Designing a nanobody against a RelE/ParE family toxin

The target is a type II toxin-antitoxin system RelE/ParE family toxin from Burkholderiales.

Target sequence: MTLPANARIQAAQSFVRSVRTVLEFLHRQDGVSAVRRYAVLLAQLNEARELLRGNPAAGRPARFLQAHSVQGRVLAERAAAFAAAHGVPHLRELVLKPYVLLYAHGDDLVLLLALKHERQLVFDLA

Starting nanobody, numbered sequentially along the chain: QVQLQESGGGLVQAGGSLRLSCTTSGRTAFSFAYSWFRQAPGEEREFVGAINVILWEKYYADSVKGRFTISRDNAKNTFYLQMNSLKTEDTAVYYCAAGDGGGVRSASSYDYWGQGTQVTVSS

The two are predicted to dock like this:
Amino acid sequence: MTLPANARIQAAQSFVRSVRTVLEFLHRQDGVSAVRRYAVLLAQLNEARELLRGNPAAGRPARFLQAHSVQGRVLAERAAAFAAAHGVPHLRELVLKPYVLLYAHGDDLVLLLALKHERQLVFDLA
Amino acid sequence: QVQLQESGGGLVQAGGSLRLSCTTSGRTAFSFAYSWFRQAPGEEREFVGAINVILWEKYYADSVKGRFTISRDNAKNTFYLQMNSLKTEDTAVYYCAAGDGGGVRSASSYDYWGQGTQVTVSS
């Protein structure tokens, strides 16, 4: 008997940095509630991990790939090249209200790239 | 100000179980990694286990694999060490720690430490 394979979930350094940036944003907004909102975010990320393990294509195609500015186009091209070089050519976003998770995937690998609050303009992919 | 506080230590017979708790507050509630270390009299502080809550990774010393389980309850800002099948060799002061550094097994990777809780395993 063979069980279905689940995708491996990995995280880029940019994702880890972006979680820290989100935490700083929450703390500046309201330090008292920041701990609770971080706990909620961690629960959302765990649920997202489980969803993406079973269905890497669950997110929508990444909206920032339709960038109109020179800076946005450069970022989109870098993200696409990075994704292709790592065998995870499909860039997608998963909405985790009020956050958006940017990730890339292939058939059996999901690479988490960034997290931002929905009111932030751009993902931090540096 | 105390940012990490251990509880749950005590005296237990070999083969028994204990659960240690570490309550995080302030800056440590936002840490990416949480760990337990232990120190027996006359010995150096020894890594026991760690959890990275952003990467969903758990790490254990070989001496405790299969017997100890680390976990975190984000709603309570508390992480735990469940210790089963305890041995007299597990007798030590147990410290919880929090940090964001890369090397989860090294004590130098943790910036914040609790005061310690004594675990004594009798035969």

All structures and outcomes here are computed predictions rather than laboratory measurements.

1. V53T is flagged as probably looser in predicted binding than the starting design, our first template. Binder Val53, in CDR2, only grazes target Tyr38 and Leu42. Threonine has a similar shape but trades a methyl for a hydroxyl, which may suit these nonpolar surroundings poorly. The mutant has no reliably modelled complex, and valine stays.

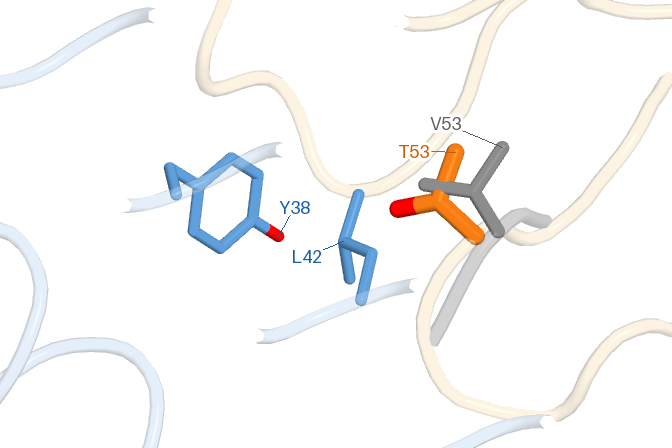
V53T beside target Tyr38 and Leu42, with the old side chain gray, the new one orange and target residues blue. In every panel, a dashed line is a polar contact in that particular model; the description keeps to bonds found in a majority of the models.

2. F32T appears to impair predicted binding. Binder Phe32, in CDR1, lies against Val16, Val19 and Arg20 on a target helix. Threonine is probably too small and polar to cover that patch, although the mutant's placement is uncertain. The template keeps phenylalanine.

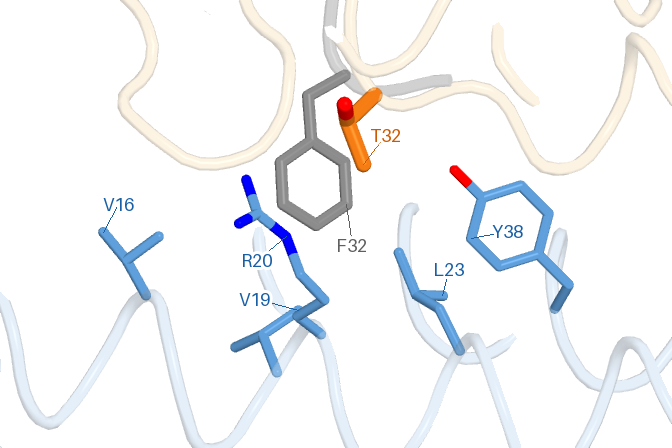
F32T with target Val16, Val19, Arg20, Leu23 and Tyr38.

3. Computed for F30Y: essentially unaltered binding. Binder Phe30, in CDR1, nestles among target Leu23, Ala34, Val35 and Tyr38. Tyrosine exchanges the Leu23 contact for target His27 and forms hydrogen bonds with His27, the Val35 backbone and, through its own backbone, Tyr38. New hydrogen bonds may merely repay the cost of taking polar groups out of water. The mutation is not kept.

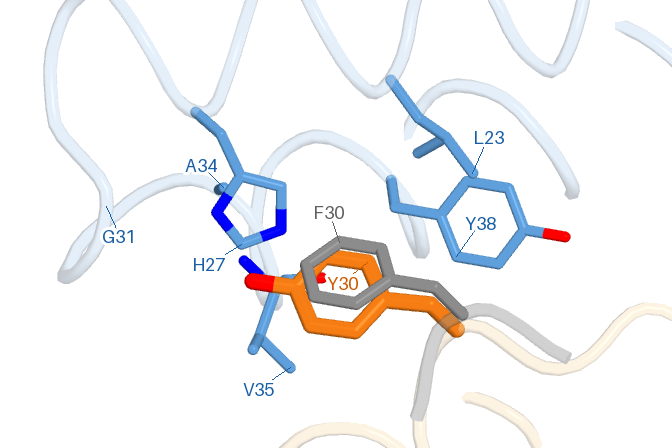
F30Y with target Leu23, His27, Ala34, Val35 and Tyr38.

4. Predicted binding with I54E worsens sharply. Binder Ile54, in CDR2, sits against target Phe15, Val19 and Tyr38, whereas glutamate yields no dependable complex. Burying a charge on this hydrophobic surface is the likely penalty, and isoleucine stays.

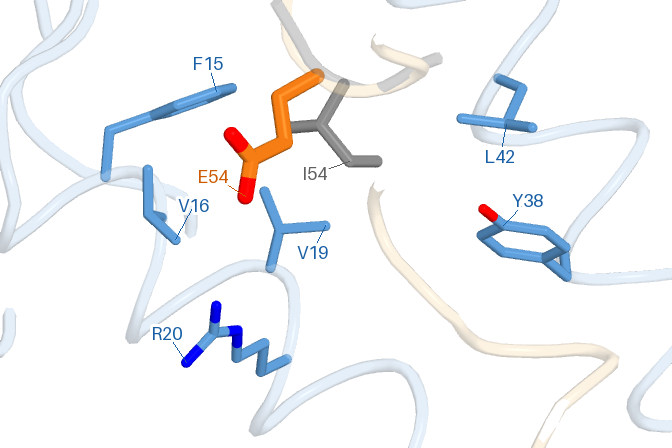
I54E with target Phe15, Val16, Val19 and Tyr38.

5. A29F is predicted to be probably indistinguishable from the template. Binder residue 29 touches target Val35 as either alanine or phenylalanine, so the large ring finds no new partner. Alanine is retained.

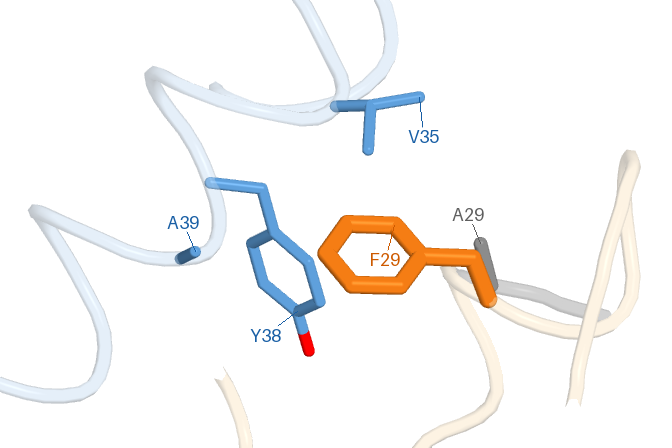
A29F with target Val35, Tyr38 and Ala39.

6. L55F appears to weaken modelled binding. Binder Leu55, in CDR2, lightly brushes target Ala11 and Val16, and the mutant cannot be placed with confidence. A rigid ring may fit less easily here than leucine, which remains.

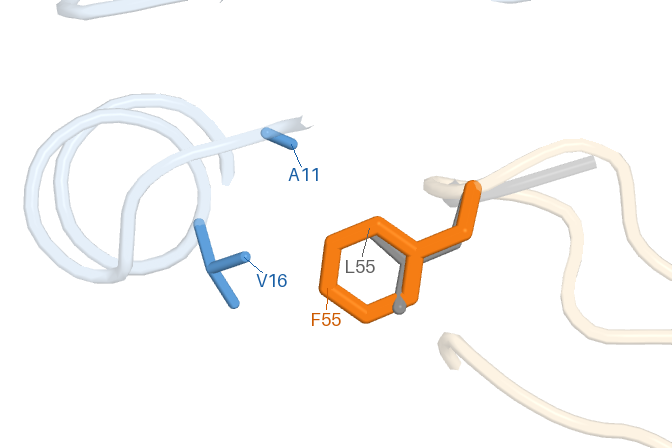
L55F with target Ala11 and Val16.

7. Computed for F32P: weaker binding. The binder gives up the ring that covers target Val16, Val19 and Arg20, and no trustworthy arrangement emerges. Like threonine, proline probably offers too little nonpolar surface, and it may also distort CDR1. The template is unchanged.

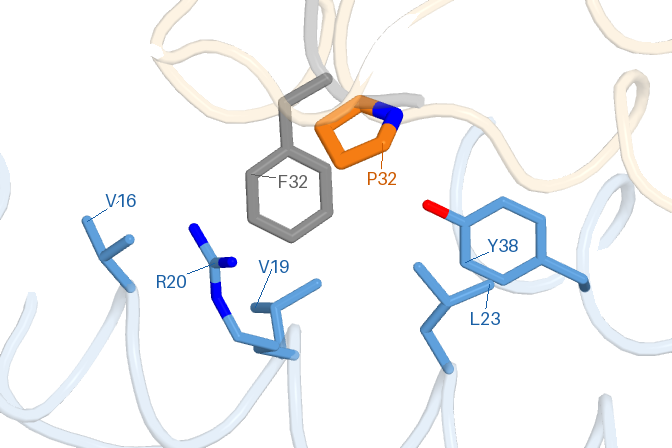
F32P with target Val16, Val19, Arg20, Leu23 and Tyr38.

8. Predicted binding with S31A holds. Binder Ser31 has only marginal contact with target Tyr38, while alanine makes a backbone hydrogen bond to it. The serine hydroxyl seems dispensable, but removing it brings no clear gain, so serine stays.

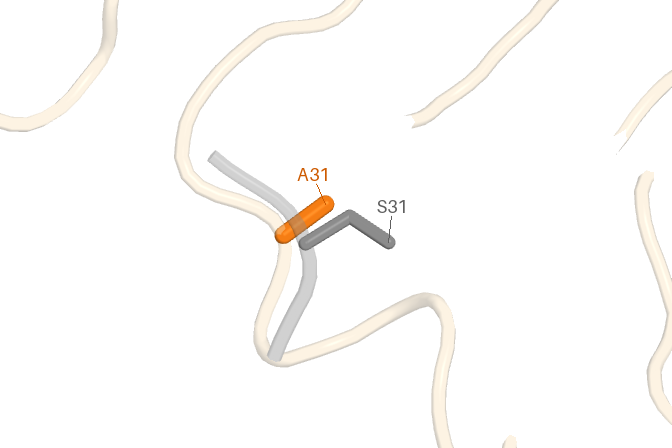
S31A, with no target residue near enough to draw.

9. F30W/F32E is flagged as probably looser than the template in the prediction. Between them, the binder's original phenylalanines cover target Val16, Val19, Arg20, Leu23, Ala34, Val35 and Tyr38, and the mutant's contacts are uncertain. Tryptophan's bulk, glutamate's charge or both could be responsible. Neither is carried forward.

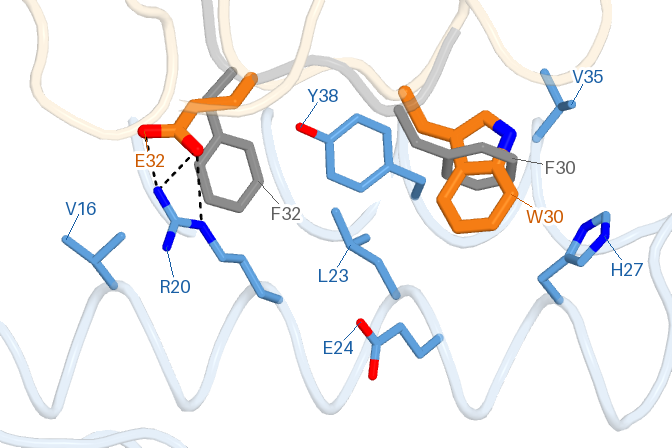
F30W/F32E with target Val16, Arg20, Leu23, His27, Val35 and Tyr38.

10. D100N/G102D appears to improve predicted binding. In the template's CDR3, Asp100 forms a salt bridge with target Arg20, and Gly102 has no lasting contact. Afterwards, binder Asn100 makes a backbone hydrogen bond to that arginine, Asp102 just reaches it, and Phe30 gains packing against target His27. Moving the negative charge along the loop may let it settle better, but neither mutation is tested alone. The pair enters the template.

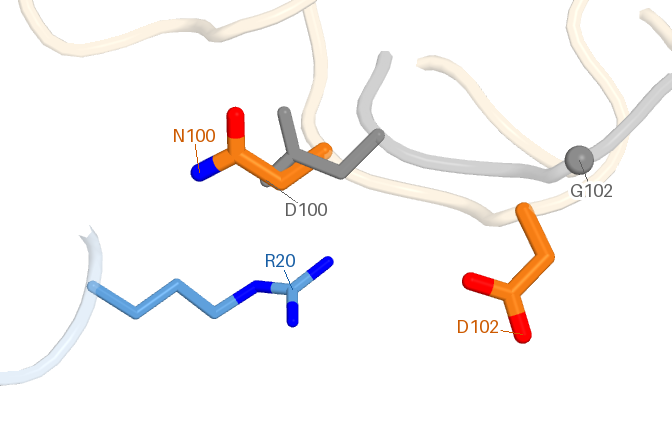
D100N/G102D with target Arg20.

11. Computed for I54V: weaker binding. Binder residue 54 meets target Phe15 and Val19 both before and after, so its partners do not explain the loss. Valine, one carbon smaller, may fill the space less completely. Isoleucine is kept.

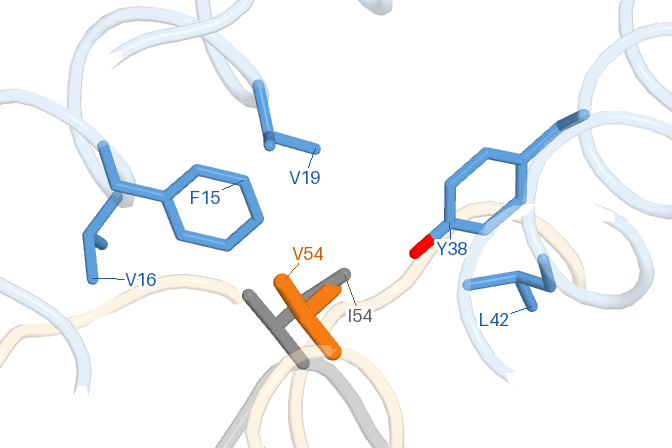
I54V with target Phe15, Val16, Val19, Tyr38 and Leu42.

12. Predicted binding with F30L improves greatly. Binder Leu30 keeps the ring's contacts with target His27, Ala34, Val35 and Tyr38, though not with Leu23 in this model. Since no partner is added, the gain may come from shape, with a branched aliphatic side chain seating better than a flat ring. Leu30 joins the template.

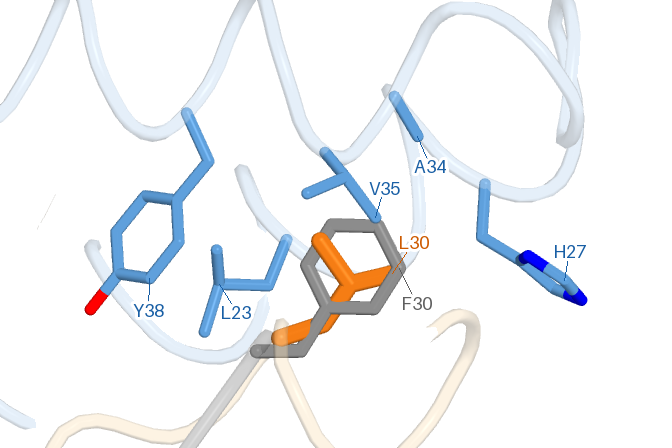
F30L with target Leu23, His27, Ala34, Val35 and Tyr38.

13. L30E/W56I is predicted to be probably far looser than the template. Binder Glu30 occupies leucine's site and hydrogen-bonds to target His27, trading contact with Ala34 for Leu23. Binder Trp56, in CDR2, rests on target Leu45, Arg49 and Leu112 and hydrogen-bonds to Asn46, whereas isoleucine retains only Arg49. Binder Ile54 gains a backbone hydrogen bond to that arginine, but binder Ala29 and Ser31 lose their respective contacts with target Val35 and Tyr38. A charge among nonpolar groups and the missing indole are both plausible causes. The pair is dropped.

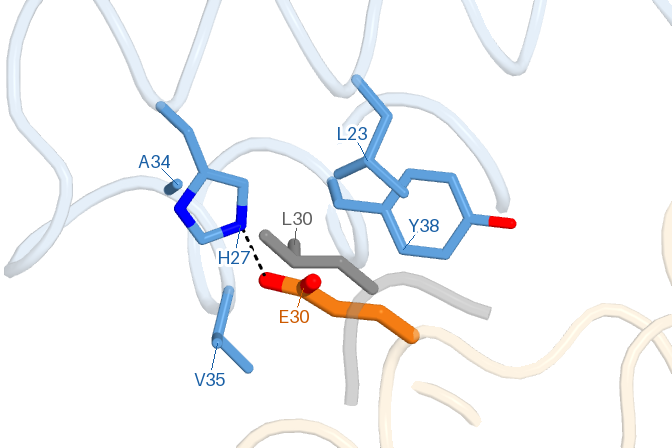
L30E with target Leu23, His27, Ala34, Val35 and Tyr38.

14. L30H/Y34T appears to impair predicted binding severely. Binder Leu30 fits against target His27, Ala34, Val35 and Tyr38, while binder Tyr34 only skims Tyr38. The mutant has no credible docked structure. Histidine may be too polar for the site, and losing the tyrosine may unsettle the nanobody's loops, but the effects cannot be separated. The template stands.

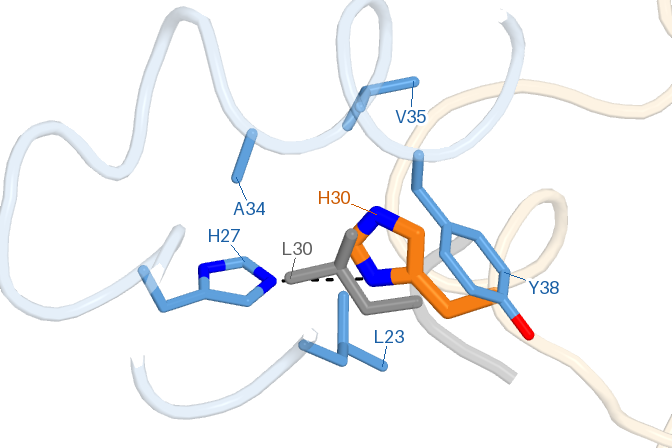
L30H with target Leu23, His27, Ala34, Val35 and Tyr38.

15. Computed for R27N/S31M: much weaker binding. Binder Arg27 forms a salt bridge with target Glu24 and leans on target His27, while the binder's Ser31 backbone hydrogen-bonds to target Tyr38. Asparagine cannot supply the charge, and methionine may crowd the loop. With the new complex poorly defined, either could matter, and neither is kept.

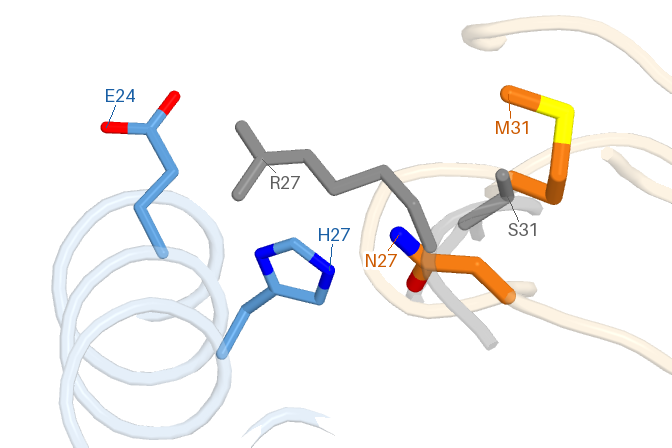
R27N/S31M with target Glu24 and His27.

16. Predicted binding with F32I holds. Binder Phe32 presses on target Val16 and Arg20, whereas isoleucine makes only glancing contact with these and with Val19, Leu23 and Tyr38. Meanwhile, binder Leu30 reaches target Leu23, and binder Gly101 gains a backbone hydrogen bond to target Arg20, perhaps compensating. A sizeable hydrophobic side chain seems sufficient here, but the template retains phenylalanine.

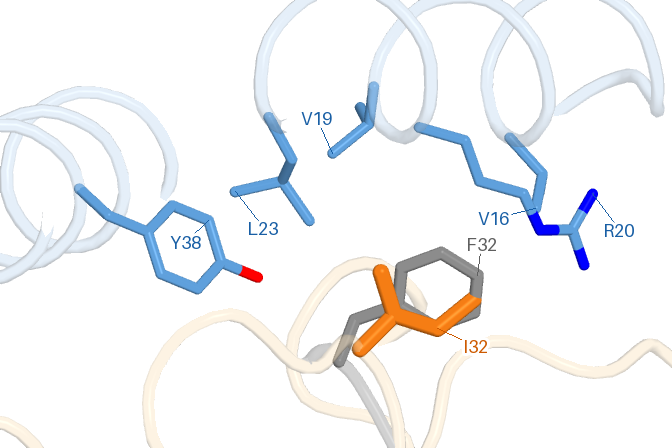
F32I with target Val16, Val19, Arg20, Leu23 and Tyr38.

17. S31T is flagged as probably tighter than the template in predicted binding. Binder residue 31 keeps its backbone hydrogen bond to target Tyr38, and binder Val53 loses packing against target Leu42, so the contacts do not account for the gain. Threonine's branching might steady CDR1. The mutation is carried forward.

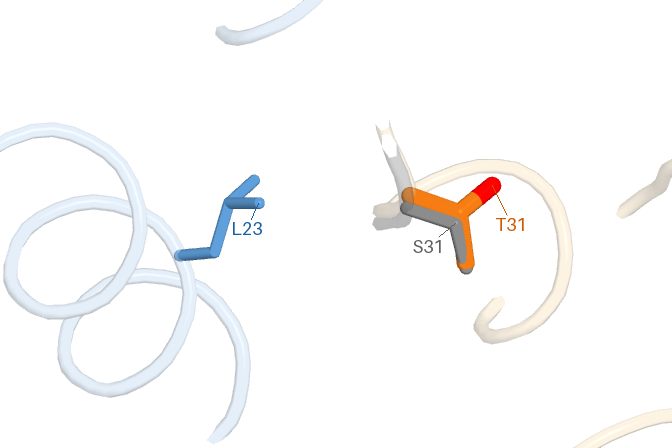
S31T with target Leu23.

18. L55P appears to weaken modelled binding drastically. Binder Leu55 lies against target Val16 in this template, and the proline mutant finds no convincing placement. Proline shortens the side chain and constrains the backbone, which could displace the binder's neighbouring Ile54 and Trp56. Leucine stays.

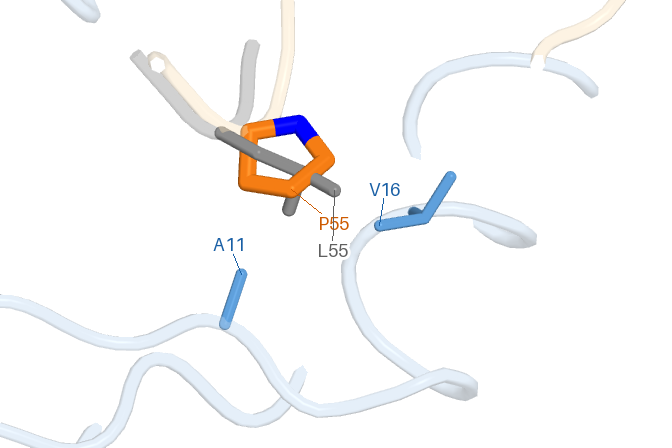
L55P with target Ala11 and Val16.

The best design overall carries F30L/S31T/D100N/G102D. Its interface is confidently modelled, and it is predicted to bind far better than the starting nanobody.

Final sequence: QVQLQESGGGLVQAGGSLRLSCTTSGRTALTFAYSWFRQAPGEEREFVGAINVILWEKYYADSVKGRFTISRDNAKNTFYLQMNSLKTEDTAVYYCAAGNGDGVRSASSYDYWGQGTQVTVSS

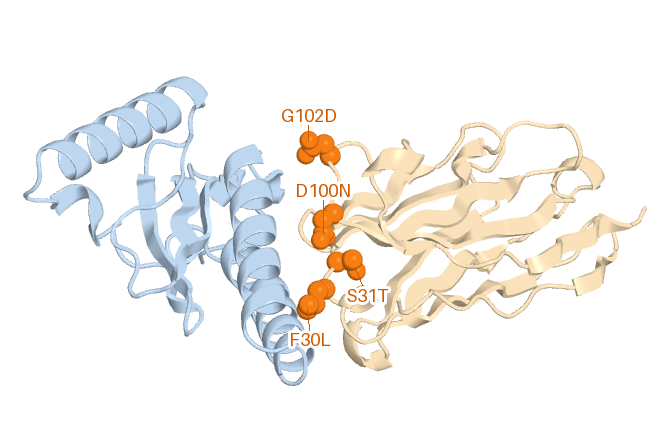
The final complex, with the target pale blue, the binder pale orange and side chains that differ from the start as orange spheres.

The predictions favor a binder that covers the target's helices with well-fitted hydrophobic side chains. In CDR1, that means leucine at position 30, against target Leu23, His27, Ala34, Val35 and Tyr38, and phenylalanine or isoleucine at 32, by target Val16, Val19 and Arg20. Threonine is preferred at binder position 31, whose backbone bonds to target Tyr38, while extra bulk at 29 adds nothing evident. In CDR2, the favored design keeps Val53, sets Ile54 on target Phe15, Val16 and Val19, and places Leu55 on target Val16. Binder Trp56 spans target Leu45, Asn46, Arg49 and Leu112, although its contribution is never isolated.

The favored polar contacts join binder Arg27 to target His27, and binder Asn100 and Asp102 to target Arg20, with Asp102 forming a salt bridge in the final model. In the binder, the predictions argue against polar or charged replacements at 32, 53 and 54, a smaller side chain at 54, phenylalanine at 55, and proline at 32 or 55. Tryptophan, glutamate and histidine at 30 also warrant caution, though each fares poorly only in a trial shared with another mutation.